A methionine sits in a loop of this target, between a glycine and a run of prolines. The target is a YgiT-type zinc finger protein from Planctomycetota bacterium, and the binder is a minibinder, a small protein of 82 residues built from helices. Everything here, both the complexes and how well they bind, is inferred from predicted structures; nothing has been measured.

Target sequence: MGLILNAVCSACDYREEGLRLGTTHEAIALHDVEVTELYPAPCCGRVQSVAILLGMPLPSPPCAGCGQPLTLDTSQRYAIARLSGEVLSGHPCPACGERTLEFEEVERFT
Starting binder sequence: ETLRERLARLARALAPPGEVDEEDYARQFMRFMDGARARRAARGEPVPSRPAWVAEFGALSDADFRLRADLFLDYYRNHILN

Modelled complex:
């Protein structure tokens, strides 16, 4: 299952549209699947979608905003519940640092 | 250290003690990796030999490899152990 999300901070003017998240559960069963996760990009002050090919020996992709290498850690990813809206709020905003970032589901796909 | 031994070590580090059979986790990851190689070959894409494929995984940085292991652990818990 995959989602298209918008991220909006209620404490500052930060927003991001069209974030991809998903295929994590179903796609792994296909054995070279792209898993898209959401990470802060401190180099750019933005949330970004990061595509990780679990079955391929490829390095982590660079930052989509500036091209700088990323150090990715699952503890830094946004933990978003794909079946519940309750985990969509209270995330740290990458621009201002307050826990006021909210993700809004725009679209679902399989 | 072999790729399989590295995976078992990472399962010990990433999961609470006793939650995961470390050897089964490593075996399932290796099966997953072999499946990805097989699907690329079935699509007619050039693939290296299995030993070369394994060596390429081993050459990933610790951070890149650990990220894959951690994400696969989520899959292992939710879809293999179910």

The methionine is the target's Met56. Its loop runs from Leu54 through Gly55, Pro57, Leu58 and Pro59 to Ser60. Beside it lie a strand with Ile52 and Leu53, and a second loop with His31 and Asp32. In the starting model, the binder's helix 2 covers Asp32 and Gly55, helix 3 leans on Met56 and Pro57, and helix 4 runs along the strand.

Each trial mutates the reference, the best design so far. A variant replaces the reference only if it is predicted to bind better. Before reading each outcome, try to guess it.

### Trial 1: F32Y + E56D

The binder's Phe32, in helix 2, packs against the target's His31, Leu54 and Gly55. Its Glu56, in helix 3, rests on the target's Pro57. The mutations add a hydroxyl to the first and shorten the second.

What happens to predicted binding with F32Y + E56D is that it goes down. The reference stays as it was. The model places neither new side chain with confidence, so the contacts cannot say which mutation matters more. One possible reason is that tyrosine's polar hydroxyl suits the greasy surface of Leu54 poorly.

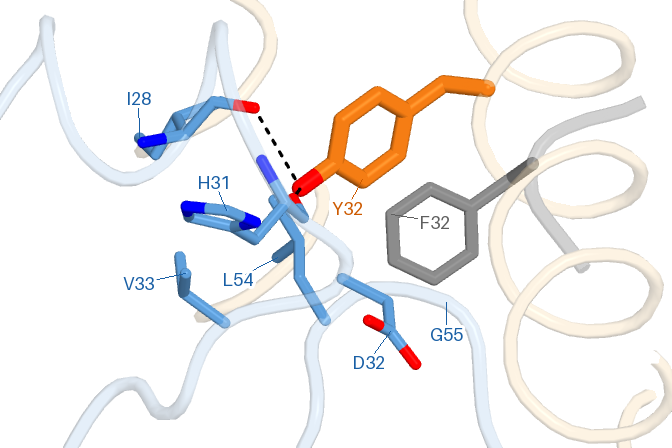
Close-up of F32Y near the target's His31, Asp32, Val33, Leu54 and Gly55, with the old side chain in gray, the new one in orange and the target's residues in blue. These views use one predicted model apiece and draw its polar contacts as dashes; the discussion ignores those that don't recur across predictions.

### Trial 2: F57W

The binder's Phe57, in helix 3, packs on the target's Gly55, Met56 and Pro57. The mutation exchanges one aromatic side chain for a larger one.

Per the model, F57W probably enhances recognition of the target, and it is carried forward. Trp57 touches the same three target residues. Elsewhere, the binder's Asp64 loses a hydrogen bond to the backbone of Ser60, and its Asp70 loses its packing on Thr74. The likely gain is the broader aromatic surface that tryptophan offers to Met56 and Pro57.

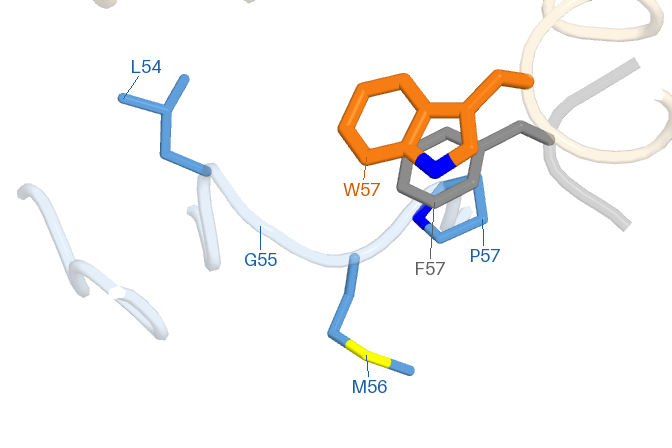
Close-up of F57W near the target's Leu54, Gly55, Met56 and Pro57.

### Trial 3: R39N + L60E

The binder's Arg39, in helix 2, packs on the target's Leu30 and His31 and hydrogen-bonds to their backbone. Its Leu60, in a loop, packs on the target's Pro57.

The R39N + L60E variant shows strongly reduced predicted binding, and the reference is kept. Neither new side chain settles into a trusted position. The two effects cannot be separated, but a charged glutamate is likely a poor partner for a proline.

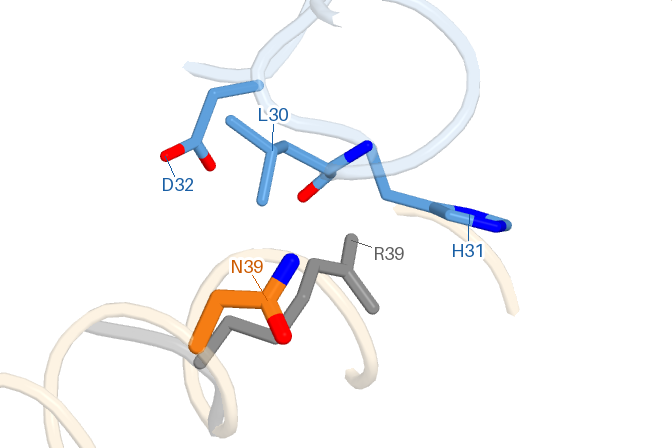
Close-up of R39N, laid onto the earlier design's pose, near the target's Leu30, His31 and Asp32.

### Trial 4: L67K + L71Y

Both positions are in the binder's helix 4. Leu67 packs on the target's Ile52 and Leu72, and Leu71 packs on Val35, Glu37, Ile52 and Leu54.

Predicted binding strength for the L67K + L71Y variant seems far lower than for the reference, which stays in place. The model is unsure where either new side chain goes. A plausible reason is that lysine brings charge to a mostly greasy patch, though the share due to tyrosine is unknown.

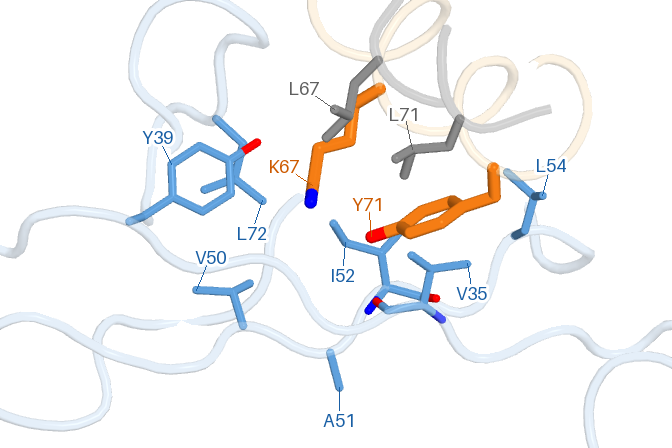
Close-up of L67K and L71Y, laid onto the earlier design's pose, near the target's Val35, Ile52, Leu54 and Leu72.

### Trial 5: L10A + F32L

The binder's Leu10, in helix 1, has no steady contact with the target. Phe32 packs on the target's His31, Val33, Leu54 and Gly55.

As for L10A + F32L, the binder is predicted to end up binding better, so both mutations are carried forward. Leu32 packs on Asp32, Val33, Leu54 and Gly55, while Ala10 still makes no steady contact. Around them, the binder's Leu60 gains Leu58 and its Asp64 gains Pro59, but Arg39 gives up its contacts with Leu30 and its packing on His31. Leucine may simply be a compact, greasy fit here, though the pair was never split.

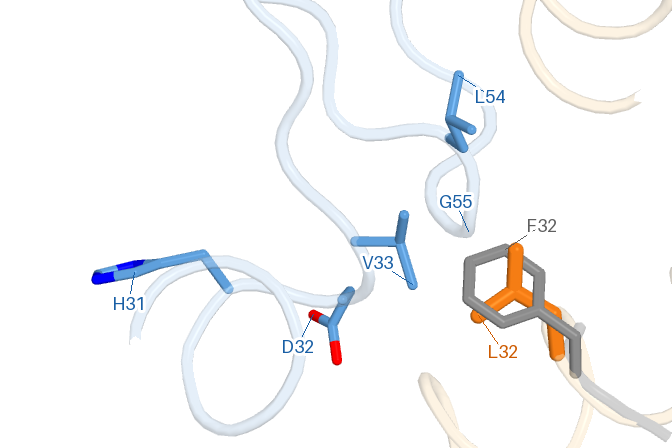
Close-up of F32L near the target's His31, Asp32, Val33, Leu54 and Gly55.

### Trial 6: L32Y + R68M

Leu32 has the contacts just described. The binder's Arg68, in helix 4, packs on the target's Ile52 and Leu58 and hydrogen-bonds to the backbone of Leu53, Met56 and Leu58.

What happens to predicted binding with L32Y + R68M is that it goes down sharply, and the reference remains. Tyr32 hydrogen-bonds to the backbone of His31 and Val33 and packs on His31, Leu54 and Gly55. Met68 keeps the packing but none of the hydrogen bonds. That loss is a likely contributor, since methionine is not polar enough to replace them.

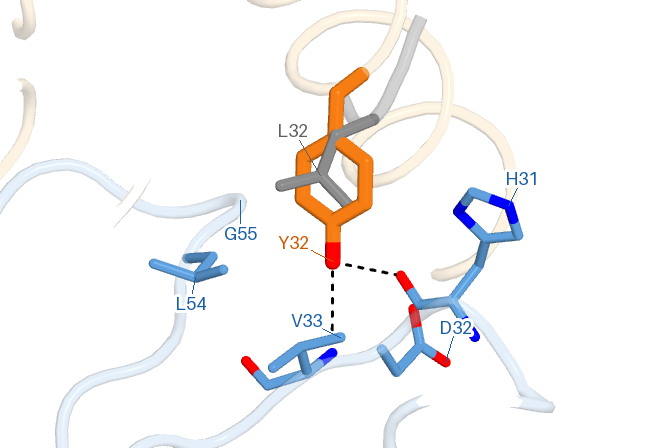
Close-up of L32Y near the target's His31, Asp32, Val33, Leu54 and Gly55.

### Trial 7: L32R + W57F

Here Leu32, set against the target's Asp32, Val33, Leu54 and Gly55, becomes arginine. Trp57, set against Gly55, Met56 and Pro57, returns to phenylalanine.

Per the model, L32R + W57F probably impairs recognition of the target, and badly; the reference holds. Arg32 hydrogen-bonds to His31 and packs on His31 and Val33, leaving Leu54 and Gly55. Phe57 touches the same residues as Trp57 did. A charged side chain is probably less at home beside Leu54, but the smaller ring may also cost something.

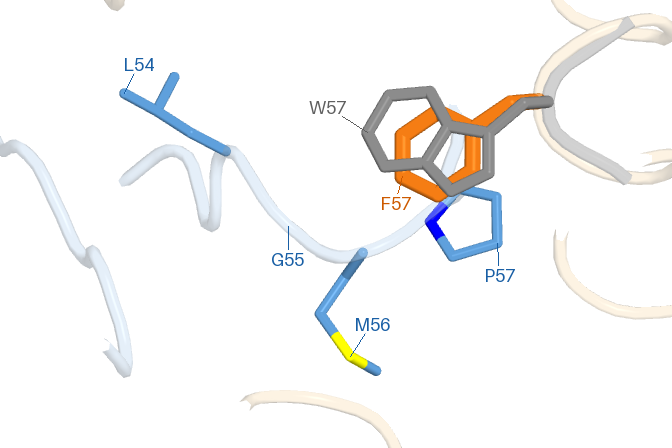
Close-up of W57F near the target's Leu54, Gly55, Met56 and Pro57.

### Trial 8: L60F + D64V

The binder's Leu60 packs on the target's Pro57 and Leu58. Its Asp64, at helix 4, packs on Pro59 and Ser60 and hydrogen-bonds to Ser60, both side chain and backbone.

The L60F + D64V variant shows greatly reduced predicted binding, so the reference is unchanged. Neither replacement gets a reliable position in the model. Valine's side chain cannot hydrogen-bond to Ser60, which may explain part of the drop; the part played by phenylalanine stays open.

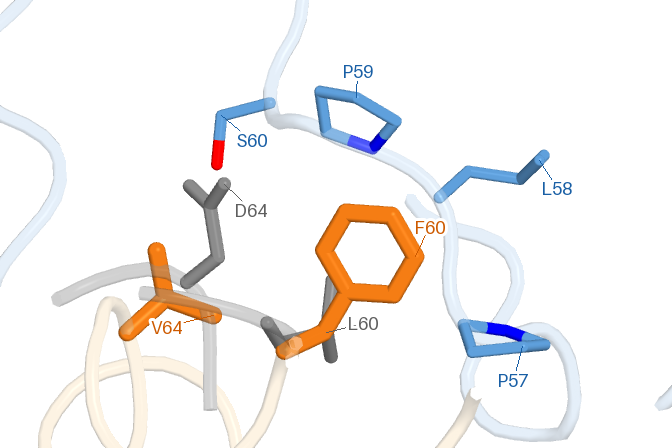
Close-up of L60F and D64V, laid onto the earlier design's pose, near the target's Pro57, Leu58, Pro59 and Ser60.

### Trial 9: L32Q + R68T

Leu32 packs on the target's Asp32, Val33, Leu54 and Gly55. Arg68 packs on Ile52 and Leu58 and holds the backbone of Leu53, Met56 and Leu58.

Predicted binding strength for the L32Q + R68T variant seems far lower than for the reference, which carries on. Neither side chain is placed with any certainty. Threonine is polar but much shorter than arginine, so it may not reach the same backbone; glutamine's effect cannot be told apart.

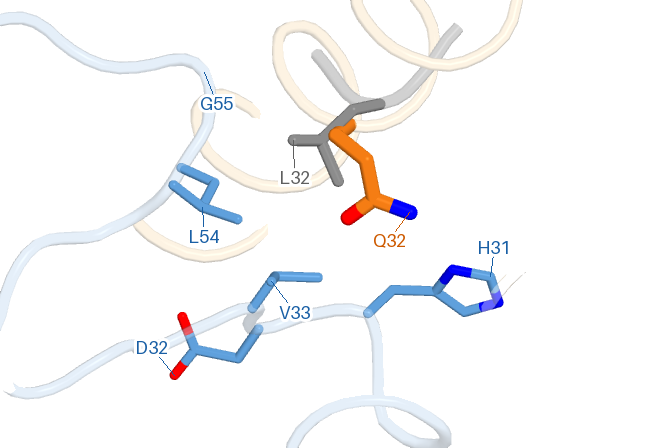
Close-up of L32Q near the target's His31, Asp32, Val33, Leu54 and Gly55.

### Trial 10: R40Q + D64E

The binder's Arg40, in helix 2, packs on the target's Met56. Asp64 packs on Pro59 and Ser60 and hydrogen-bonds to Ser60.

As for R40Q + D64E, the binder is predicted to end up binding much worse, and the reference stands. The model commits to no position for either residue. Glutamate keeps the negative charge but is longer than aspartate, so size could matter at position 64. The contacts do not show how much R40Q adds.

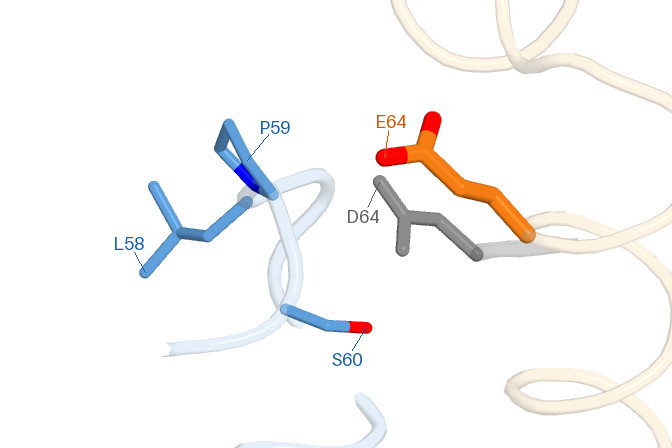
Close-up of D64E, laid onto the earlier design's pose, near the target's Leu58, Pro59 and Ser60.

### Trial 11: R40H + R68A

Arg40 again starts on the target's Met56, and Arg68 on Ile52 and Leu58, with its hydrogen bonds to the backbone of Leu53, Met56 and Leu58.

What happens to predicted binding with R40H + R68A is that it goes down by a wide margin. The reference is retained. Both new side chains are left without a dependable placement. Alanine's small, nonpolar side chain cannot make arginine's hydrogen bonds, a likely part of the cost.

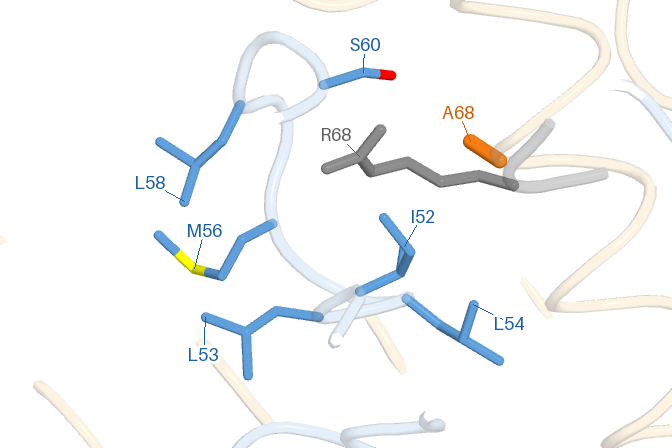
Close-up of R68A, laid onto the earlier design's pose, near the target's Ile52, Leu53, Met56 and Leu58.

### Trial 12: L14R + R68Q

The binder's Leu14, in helix 1, makes no steady contact with the target. Arg68 has the packing and backbone hydrogen bonds described above.

Per the model, L14R + R68Q probably enhances recognition of the target, and both mutations are carried forward. Gln68 hydrogen-bonds to the backbone of Leu53, Gly55 and Met56, without the former packing. Arg14 still has no steady contact, so its share is unexplained. Nearby, the binder's Ala36 moves onto Met56, Leu71 gains Thr74 and Tyr75 gains Thr23, while Asp70 loses a salt bridge with Arg77. Glutamine is probably long and polar enough to keep hold of the backbone.

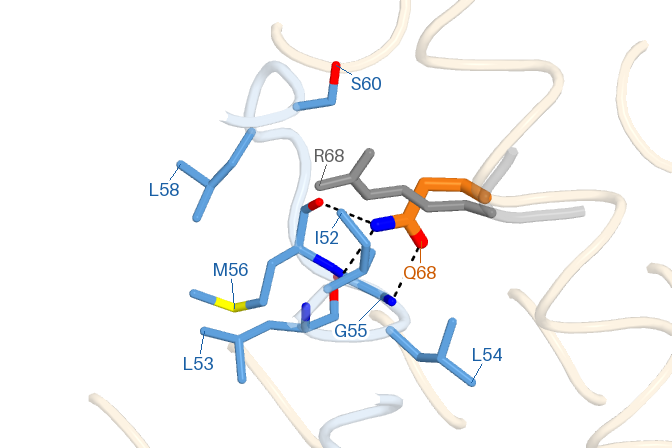
Close-up of R68Q near the target's Leu53, Gly55, Met56 and Leu58.

### Trial 13: L60V

Leu60 now packs on the target's Pro57, Leu58 and Pro59. The mutation trims it to a smaller greasy side chain, with nothing else altered.

The L60V variant shows heavily reduced predicted binding, and the reference keeps its place. Val60 reaches only Pro57. Asp64 also loses its packing on Pro59 and its hydrogen bond to the backbone of Ser60, and Leu71 loses Thr74. Valine is probably too small to cover the prolines and Leu58 together.

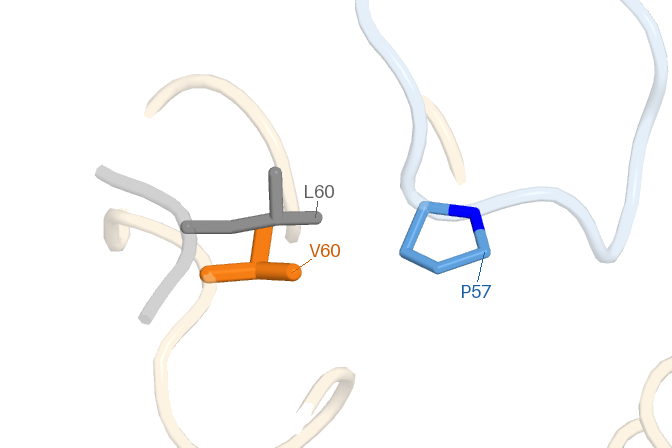
Close-up of L60V, with the old binder laid onto the new pose, near the target's Pro57.

### Trial 14: L32M + L60R

Leu32 packs on the target's Val33, Leu54 and Gly55, and Leu60 on Pro57, Leu58 and Pro59.

Predicted binding strength for the L32M + L60R variant seems far lower than for the reference, which is kept. The model cannot confidently locate either new side chain. Arginine's charge likely sits badly against two prolines and a leucine; whether methionine hurts as well is unresolved.

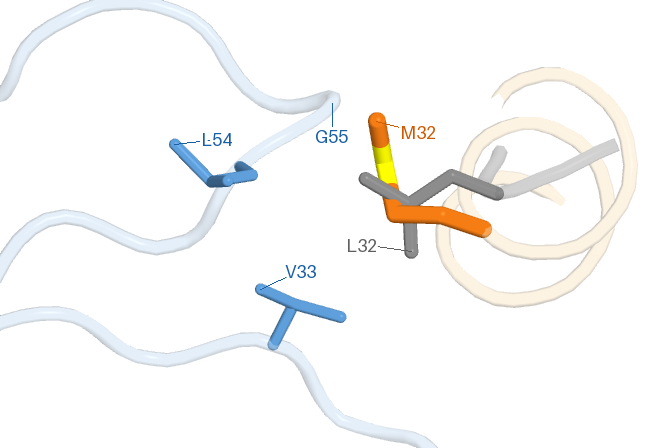
Close-up of L32M near the target's Val33, Leu54 and Gly55.

### Trial 15: D64T

Asp64 packs on the target's Pro59 and hydrogen-bonds to the side chain and backbone of Ser60. Threonine, the only mutation here, is polar but uncharged.

As for D64T, the binder is predicted to end up binding much worse, and the reference does not change. Thr64 makes only faint contact with Leu58 and Ser60, and the hydrogen bonds are gone. Leu60 also loses Leu58, and Leu71 loses Thr74. Aspartate's negative charge probably makes it the stronger hydrogen-bonding partner for Ser60.

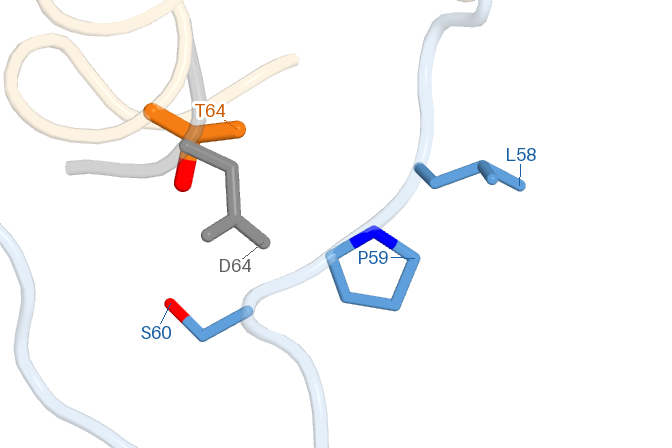
Close-up of D64T near the target's Leu58, Pro59 and Ser60.

### Trial 16: Q68Y + F72M

Gln68 hydrogen-bonds to the backbone of the target's Leu53, Gly55 and Met56. The binder's Phe72, also in helix 4, only grazes Leu54.

What happens to predicted binding with Q68Y + F72M is that it goes down steeply, and the reference is untouched. Neither new residue has a position the model trusts. Tyrosine's bulky ring may not fit where the slimmer glutamine does, though F72M could share the blame.

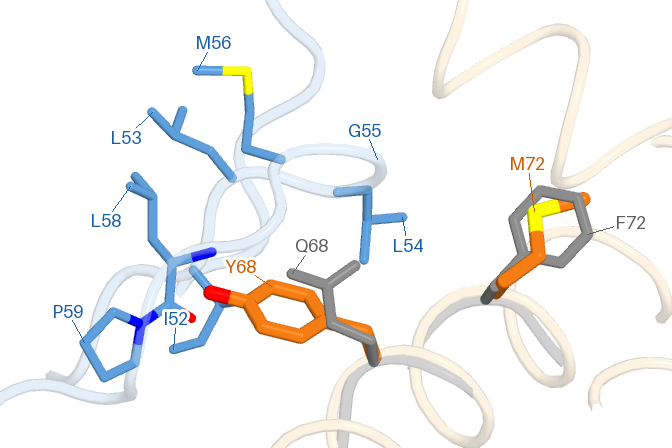
Close-up of Q68Y and F72M, laid onto the earlier design's pose, near the target's Leu53, Leu54, Gly55 and Met56.

### The best design

The overall best is the variant from trial 12, which carries L10A, L14R, F32L, F57W and R68Q. It is predicted to bind far better than the starting design.

Final binder sequence: ETLRERLARAARARAPPGEVDEEDYARQFMRLMDGARARRAARGEPVPSRPAWVAEWGALSDADFRLQADLFLDYYRNHILN

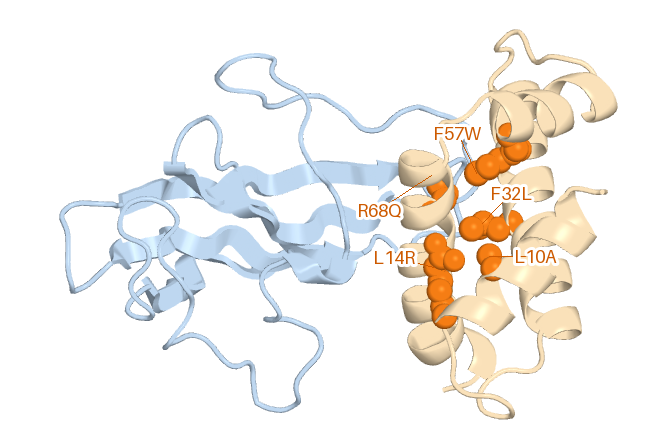
The whole final complex, with the target in pale blue, the binder in pale orange and the side chains that differ from the start as orange spheres.

### What this target wants from a binder

The predictions favor a greasy, well-filled surface over the loop from Leu54 to Pro59, with polar groups only where they meet a partner.

The clearest lessons come from mutations tried alone. At position 57, a large aromatic side chain serves Met56 and Pro57, and tryptophan is preferred to phenylalanine. At position 60, leucine covers Pro57, Leu58 and Pro59, and even valine is too little. At position 64, aspartate holds Ser60, and threonine does not replace it.

Other lessons are less certain, because the mutations came in pairs. Position 32 seems to want leucine against Val33, Leu54 and Gly55; every other residue tried there fared worse, always beside a second change. Position 68 seems to want a long polar side chain that can hydrogen-bond to the loop's backbone. Glutamine did best, while methionine, threonine, alanine and tyrosine all came with losses. Leu67 and Leu71 on the strand, and Arg39 and Arg40 in helix 2, are also safer left alone.

In the final model, Arg39 and Arg43 pair with the target's Asp32, and Asp74 pairs with Arg77, so opposite charges are worth keeping there. What to avoid is charge against the prolines, and small side chains where the loop needs covering.